# Editing an antibody Fv against the toxin RelE

The target is the addiction module toxin RelE from Gammaproteobacteria.

Target sequence: MANITQILQTPTFKKAVKKLHKNQKTDLDNAIKELMKEPLLGEQKKGDLSFLRVHKFKMVKQLTLLGYSYEDGTVTLELMALGSHENFYRDVKNIF

Starting Fv, with each chain numbered sequentially: VH: QITLKESGPTLVKPTQTLTLTCTFSGFSLEAYMVKISWIRQPPGKALEWLASIDSDDDKDYNPSLKSRLTVTKDTSKNQVVLTMTNMDPVDTATYYCARKSILGFDYWGQGTLVTVSS VL: DIQMTQSPSSLSTSVGDRVTITCRASQDIKTKLAWYQQKPGKAPKLLIYDSSNLASGVASRFSGSGSGTDFTFTISSLQPEDVATYFCQQYKKLPLTFGQGTKLEIK

Predicted structure:
Amino acid sequence: MANITQILQTPTFKKAVKKLHKNQKTDLDNAIKELMKEPLLGEQKKGDLSFLRVHKFKMVKQLTLLGYSYEDGTVTLELMALGSHENFYRDVKNIF
Amino acid sequence: QITLKESGPTLVKPTQTLTLTCTFSGFSLEAYMVKISWIRQPPGKALEWLASIDSDDDKDYNPSLKSRLTVTKDTSKNQVVLTMTNMDPVDTATYYCARKSILGFDYWGQGTLVTVSS
Amino acid sequence: DIQMTQSPSSLSTSVGDRVTITCRASQDIKTKLAWYQQKPGKAPKLLIYDSSNLASGVASRFSGSGSGTDFTFTISSLQPEDVATYFCQQYKKLPLTFGQGTKLEIK
């Protein structure tokens, strides 16, 4: 298990979490706990986005993309998108 | 390095109000699912959760003590304050502040013994 | 409120022995259970979260299992430094509640 001391979140991510139902939140929390065990689990993006990793998981049977970064014992939860790569990359462009 | 430290009086007379301060460092209250919690332990007895507060100022209180408890924070000072009214000798305990994360109470202060007596 | 009942209340065994402590919840808490170690005069230390996962830096001789209402904490081979009181704690529902503790001693 990696020694994760801190899980930061962006304001964008925090707002998205506040909109989740209880069962969605449970699935998200389980996905985040998996990243705490294996912070390199997500697919590292390339080029200008190489700081970003993407972890795919099911949130109440819906494919969900969790964008995060990992450095020096800190995971930063950047953004989350349901259902499609288009939504995710549109949000990435607006943030980064 | 994550630390938490309790400060306040160690002796309180019955009926007085207890005020304890938790000063923390090495983490952000804005981190995912992080809360600062107060937990007490009477000598030789079980731990009892008292209250929690998060970065959004959302507060939870143990319902058995809710009328006596207030928790507040000052994020600019990295401090959380617990106030407990109408102290009684049965409230004699070691009082801890602790960080609650999605893993549980993963970091604790050293605790401070508060004795309530005449 | 969810009551947490530990068994036994105290236990005395020898170095190298296998130690088993149980915790029973009064309601289904799924896997929302943690185990803590507390040495005299010290704050508790988180050992296990979600019933069976080791916290960071915790020795592999510690383990946990169970779901629903019945949970087990195990030390595979007792070491002298494991003398402590052990508590379970549920976080399924507020108020957060702790077991009364099991005091572990060496013969």

Every structure and every verdict on binding here is a computed prediction, not a measurement.

## CDR-H1 and the loops around it

Variant 1 is heavy-chain Tyr32Ala + Arg99Phe. Tyr32 pairs its backbone with target Ile7, rests against target Ile7, Gln9, Phe13, Val17, Ile32 and Leu77, and hydrogen-bonds to target Lys25 and Asp29. Arg99 only grazes target Thr5. Predicted affinity falls far below that of the start, which remains the incumbent, meaning the best design so far. No reliable bound structure emerges. Alanine probably leaves the ring's hydrophobic site empty, although either edit could contribute.

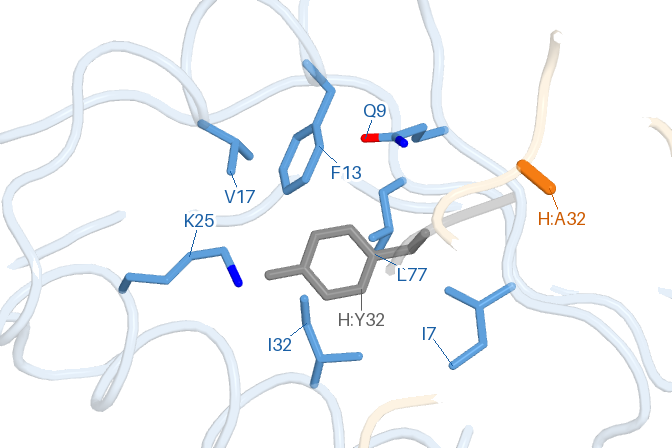
Heavy-chain Tyr32Ala overlaid on the earlier pose near target Ile7, Phe13 and Val17, with the old side chain gray, the new one orange and target residues blue. Here and below, any dashes link polar atoms that lie close in one sampled model; the text goes by what most predictions agree on, which may be fewer bonds.

Variant 2 makes the single heavy-chain edit Ser28Pro, where serine has a backbone hydrogen bond to target Gln6. It ranks better and becomes the incumbent. Proline lies against target Leu8, heavy-chain Gly26 takes over the bond to Gln6, and heavy-chain Glu30 loses its salt bridge with target Lys14. A nonpolar side chain plausibly suits the neighbourhood of Leu8 better than a hydroxyl does.

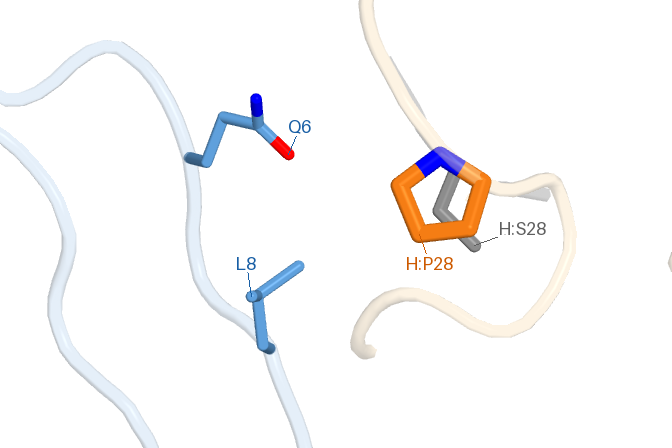
Heavy-chain Ser28Pro beside target Gln6 and Leu8.

Variant 3 combines heavy-chain Tyr32Phe + Met33Ile + Ile102Arg + Tyr107Asp. Tyr32 occupies its hydrophobic site, and Ile102 lies along target Asp29, Ile32, Lys33 and Met36. Met33 brushes target Lys25 and Asp29, and Tyr107 brushes target Thr5. The set is predicted to be very damaging, and the Fv cannot be placed with confidence. Phenylalanine lacks tyrosine's hydrogen-bonding hydroxyl, and arginine would bring positive charge toward target Lys33. Both are plausible costs, but neither is tested alone.

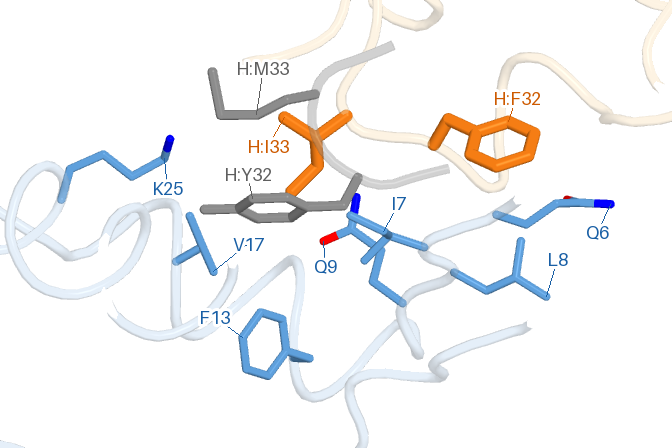
Heavy-chain Tyr32Phe + Met33Ile overlaid on the earlier pose, with target Ile7, Phe13, Val17 and Lys25.

Variant 4 joins heavy-chain Phe27Tyr + Met33His + Leu103Phe with light-chain Ser56Val. Phe27 has only a glancing contact with target Gln6, as Met33 does with target Lys25 and Asp29. Leu103 leans on target Met36, while Ser56 touches and hydrogen-bonds to target Asn3. This variant ranks far worse than the incumbent, and its binding geometry is uncertain. Valine cannot offer serine's side-chain hydrogen bond, and phenylalanine may crowd Met36, but the blame cannot be divided among the edits.

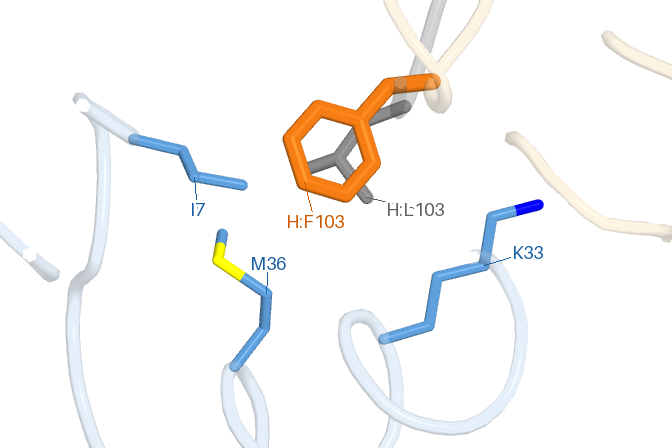
Heavy-chain Leu103Phe near target Ile7, Lys33 and Met36.

Variant 5 takes heavy-chain Phe27Tyr alone, adding a hydroxyl to the ring that grazes target Gln6. Predicted affinity is much lower. Tyrosine grazes Gln6 just as phenylalanine does, so the contacts do not explain the loss. The ring may support the shape of CDR-H1 in a setting that accepts a hydroxyl poorly. This edit could also account for much of the loss in variant 4.

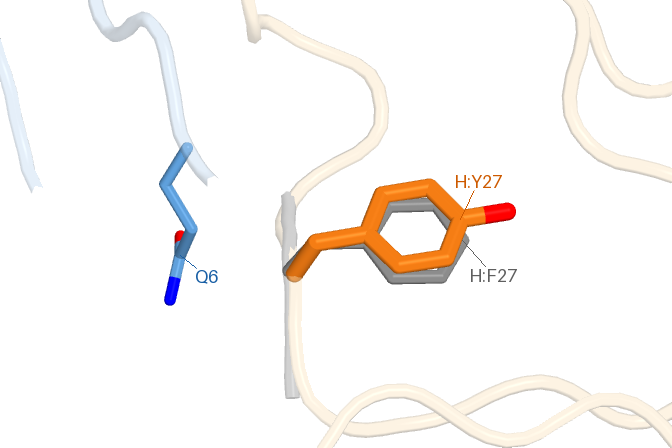
Heavy-chain Phe27Tyr next to target Gln6.

## Around the target's lysines and Gln6

Variant 6 pairs heavy-chain Gly26Val with light-chain Asp50Leu. The glycine backbone hydrogen-bonds to target Gln6, and the aspartate forms a salt bridge with target Lys33. The pair is predicted to weaken binding greatly and yields no trustworthy pose. Leucine cannot balance the lysine's charge, which is a likely cost, though valine may also strain the loop.

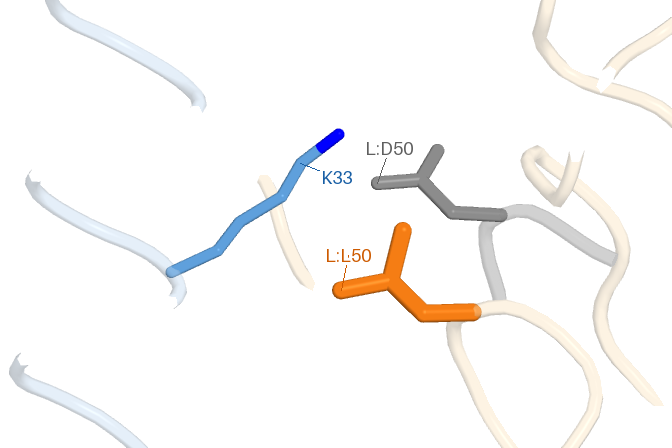
Light-chain Asp50Leu beside target Lys33.

Variant 7 is heavy-chain Lys100Leu, at a CDR-H3 position with no lasting target contact. The edit is predicted to be tolerated, ranking about level, and the incumbent stays. Leucine makes no steady contact either. Elsewhere, heavy-chain Tyr32 gains contact with target Leu28 but loses its hydrogen bond to target Lys25. Heavy-chain Ile102 gains a backbone hydrogen bond to target Lys33, and light-chain Ser56 loses its bond to target Asn3. These shifts may simply cancel.

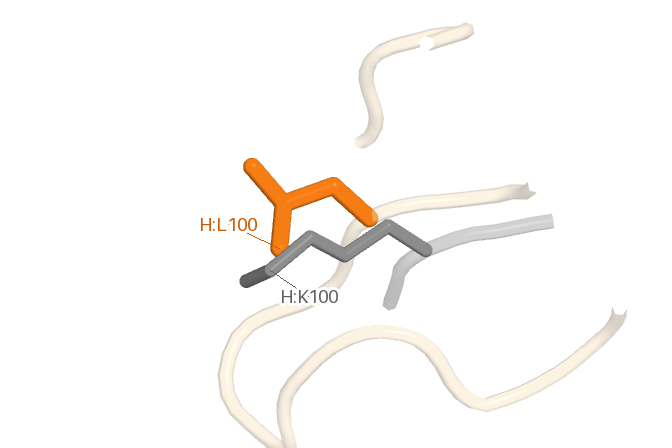
Heavy-chain Lys100Leu, with no target residue close enough to draw.

Variant 8 brings heavy-chain Glu30Ser + Ser55Asp. Glu30 holds target Gln9 through a backbone hydrogen bond, and Ser55 just reaches target Lys14. Predicted affinity rises, and both edits join Pro28 in the incumbent. Ser30 keeps the backbone bond, while Asp55 forms a salt bridge with Lys14. Placing a carboxylate by this lysine is the likeliest source of the gain, although the two edits are not separated.

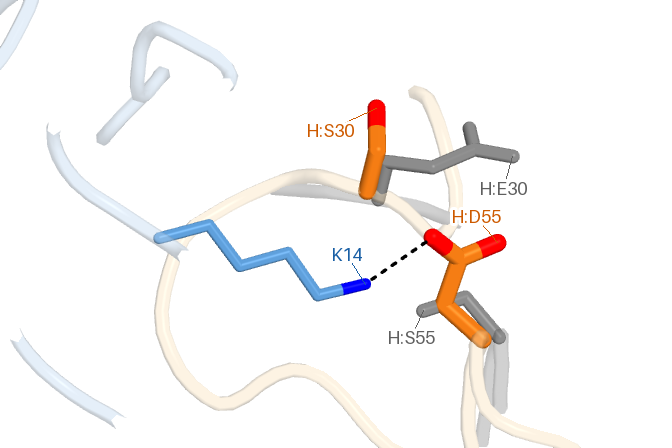
Heavy-chain Glu30Ser + Ser55Asp with target Lys14.

Variant 9 applies heavy-chain Gly26Pro to the residue whose backbone bonds to target Gln6. Predicted affinity is essentially unchanged, so the incumbent keeps glycine. Proline only skims Gln6, but heavy-chain Phe27 now settles against it, perhaps compensating for the lost bond. Light-chain Lys32 no longer sits near the like charge of target Lys33, and light-chain Ser56 loses its packing against target Asn3.

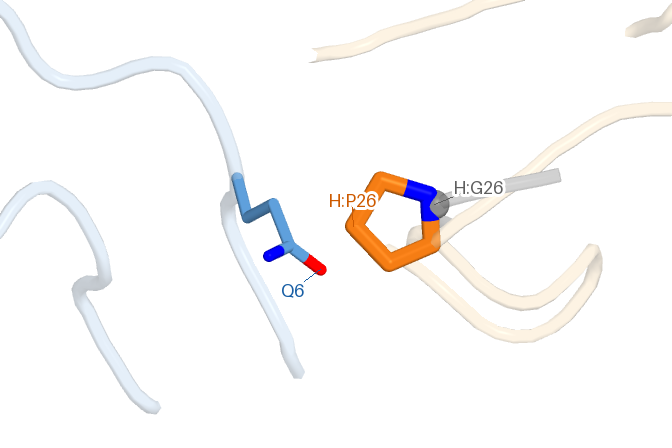
Heavy-chain Gly26Pro beside target Gln6.

## The hydrophobic site and the adjoining strand

Variant 10 is heavy-chain Tyr32Trp + Asp55Gly. In the incumbent, Tyr32 sits among target Ile7, Gln9, Phe13, Val17, Leu28, Ile32 and Leu79 and bonds to target Lys25 and Asp29, while Asp55 pairs with target Lys14. Predicted affinity falls steeply. Tryptophan keeps the backbone pairing with Ile7 and most of the packing, but makes neither side-chain hydrogen bond. Glycine gives up the salt bridge. Heavy-chain Asp56 also loses its bridge to target Lys18, and heavy-chain Met33 its packing against target Lys25. Filling the hydrophobic site is apparently not enough when these polar partners go.

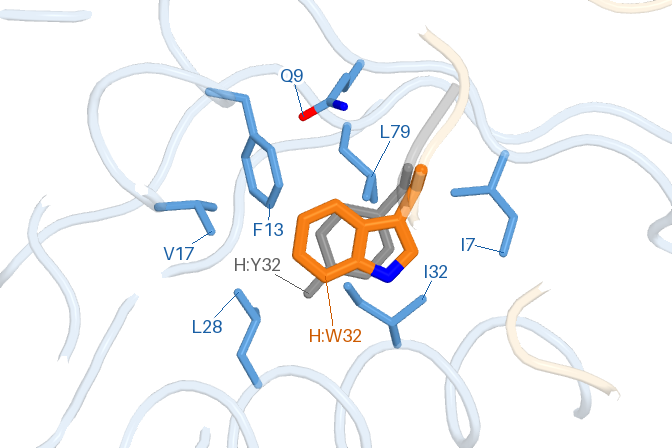
Heavy-chain Tyr32Trp among target Ile7, Phe13, Val17, Leu28, Ile32 and Leu79.

Variant 11, heavy-chain Phe27Ser, replaces the ring that lightly touches target Gln6. It ranks worse than the incumbent. Serine makes the same marginal contact, so again the interface offers no explanation. With both a small polar residue and tyrosine disfavoured, a role for the nonpolar ring within the antibody is a reasonable inference.

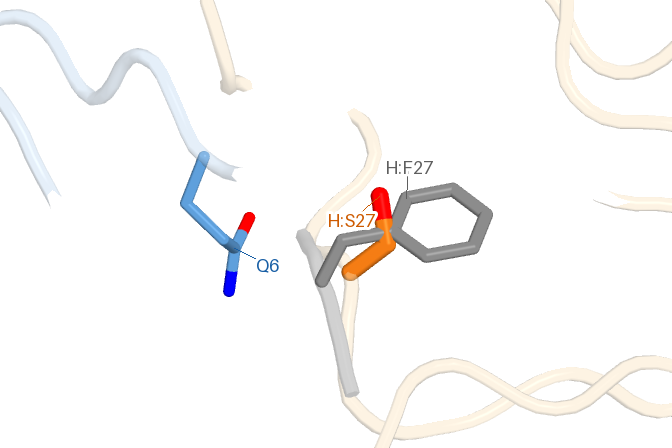
Heavy-chain Phe27Ser next to target Gln6.

Variant 12 makes heavy-chain Pro28Leu, where proline rests on target Leu8. It ranks about the same, and proline stays. Leucine only brushes target Gln6 and Leu8, and heavy-chain Met33 stops packing against target Lys25. Neither proline's rigid ring nor close contact with Leu8 therefore seems essential, and nonpolar character may be what counts.

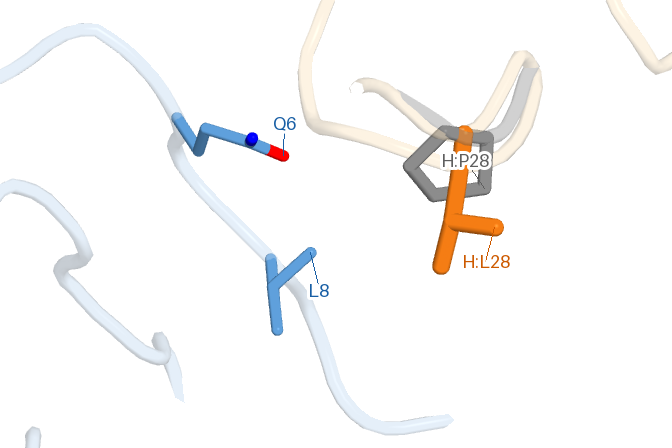
Heavy-chain Pro28Leu near target Gln6 and Leu8.

Variant 13 carries heavy-chain Ser30Gly + Ala31Ile + Tyr32Ala + Tyr107Phe. Ser30 has its backbone bond to target Gln9, Ala31 skims target Ile7, Leu8 and Gln9, Tyr32 fills the hydrophobic site, and Tyr107 grazes target Thr5. The combination is predicted to be severely damaging, with no dependable model of the complex. As in variant 1, removing the tyrosine ring is the leading suspect, but it comes with other edits.

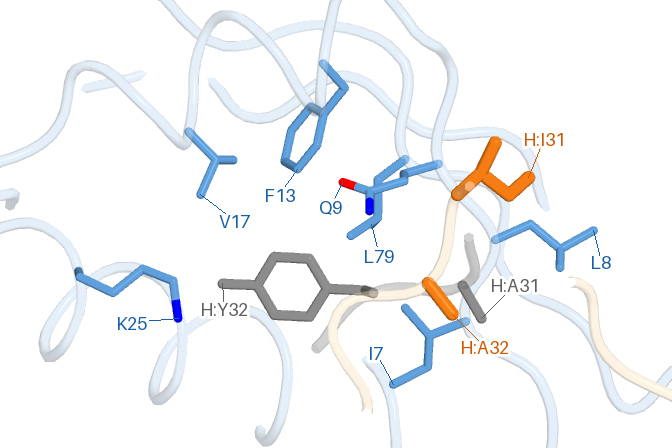
Heavy-chain Ala31Ile + Tyr32Ala overlaid on the earlier pose, with target Ile7, Leu8, Gln9 and Phe13.

Variant 14 is heavy-chain Arg99Tyr. In the incumbent, this arginine hydrogen-bonds to the backbone of target Thr5. Predicted affinity is far lower, and the Fv has no well-defined placement. An aromatic ring probably cannot reproduce arginine's reach and bonding, or it may disturb the base of CDR-H3. Arg99Phe could thus have mattered in variant 1 too.

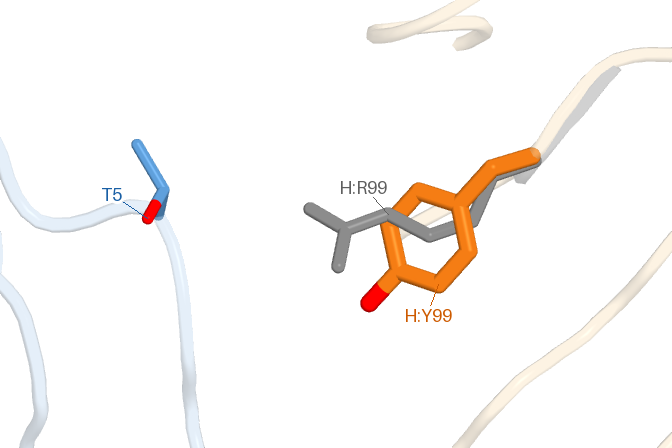
Heavy-chain Arg99Tyr overlaid on the earlier pose beside target Thr5.

## The helix facing CDR-H3 and the light chain

Variant 15 combines heavy-chain Met33Gly + Lys100Leu with light-chain Thr31Val + Asn53Asp. Met33 lies against target Lys25 and Asn53 hydrogen-bonds to target Lys37, while Lys100 and Thr31 have no persistent target contact. The set is predicted to strengthen binding, and all four edits enter the incumbent. Asp53 forms a salt bridge with Lys37, and the other new residues make no steady contact. Heavy-chain Tyr32 now packs against target Lys25, heavy-chain Ile102 gains a backbone bond to target Lys33, and light-chain Ser56 loses packing against target Asn3. The new charge pair is an appealing explanation, since Lys100Leu and that backbone bond bring no net gain in variant 7, but no variant isolates it.

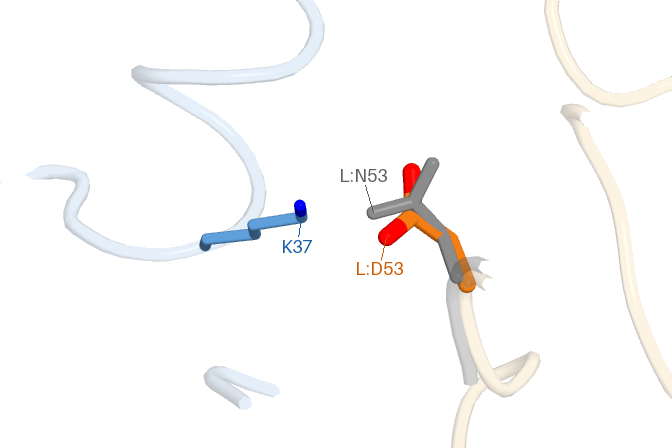
Light-chain Asn53Asp beside target Lys37.

Variant 16 is heavy-chain Ala31Phe + Tyr32Asp + Ile102Ser + Tyr107His. Ala31 lightly touches target Ile7 through Gln9, and Tyr107 grazes target Thr5. Tyr32 fills its site, and Ile102 lies against target Asp29, Ile32 and Lys33. The variant ranks far worse, and no convincing pose is found. A charge in the hydrophobic site and a small polar residue against the helix probably both hurt, though their shares are unknown.

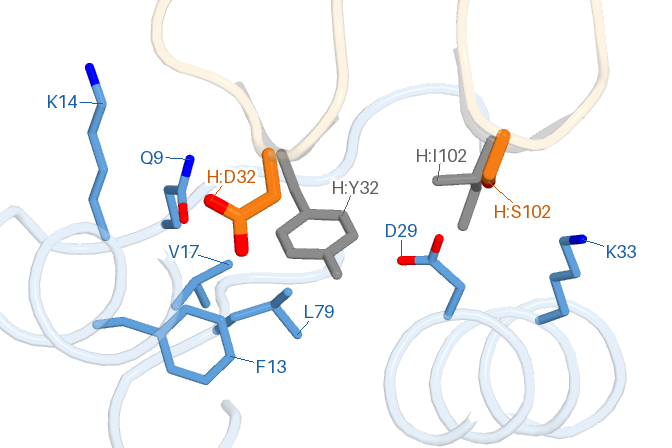
Heavy-chain Tyr32Asp + Ile102Ser overlaid on the earlier pose, with target Phe13, Val17, Asp29 and Lys33.

## The whole interface

The best design overall is variant 15, whose predicted affinity is far higher than the start's and whose interface is modelled with confidence. It carries heavy-chain Ser28Pro + Glu30Ser + Met33Gly + Ser55Asp + Lys100Leu and light-chain Thr31Val + Asn53Asp.

Final Fv: VH: QITLKESGPTLVKPTQTLTLTCTFSGFPLSAYGVKISWIRQPPGKALEWLASIDDDDDKDYNPSLKSRLTVTKDTSKNQVVLTMTNMDPVDTATYYCARLSILGFDYWGQGTLVTVSS VL: DIQMTQSPSSLSTSVGDRVTITCRASQDIKVKLAWYQQKPGKAPKLLIYDSSDLASGVASRFSGSGSGTDFTFTISSLQPEDVATYFCQQYKKLPLTFGQGTKLEIK

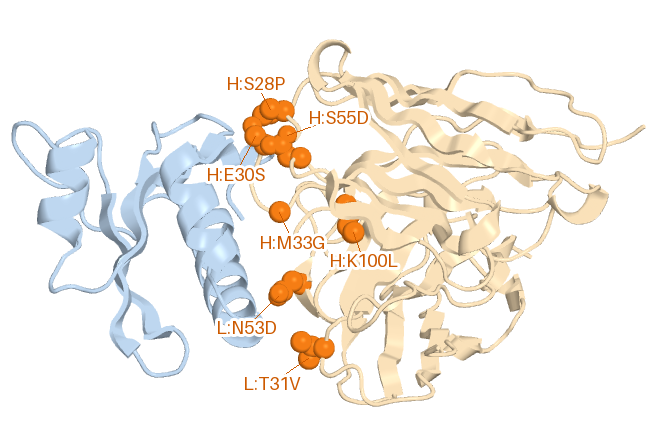
The final complex, with the target pale blue, the binder pale orange and side chains that differ from the start as orange spheres.

The predictions favor a binder centred on heavy-chain Tyr32, whose backbone pairs with the target strand, whose ring fills the hydrophobic site, and whose hydroxyl reaches target Lys25 and Asp29. Every variant that replaces it ranks far worse, though always alongside other edits. Nearby on the heavy chain, they favor phenylalanine at 27, proline or leucine at 28, and arginine at 99. The best designs also keep aliphatic heavy-chain Ile102 and Leu103 against the target helix.

Around this core, the predictions favor carboxylates facing the target's lysines: heavy-chain Asp55 and Asp56 for Lys14 and Lys18, light-chain Asp50 for Lys33, and light-chain Asp53 for Lys37. They argue against removing these acids, putting charged or small polar residues into the hydrophobic contacts, or placing an aromatic ring at heavy-chain 99. They also warn against assuming that a residue with little target contact, such as heavy-chain Phe27, is free to change.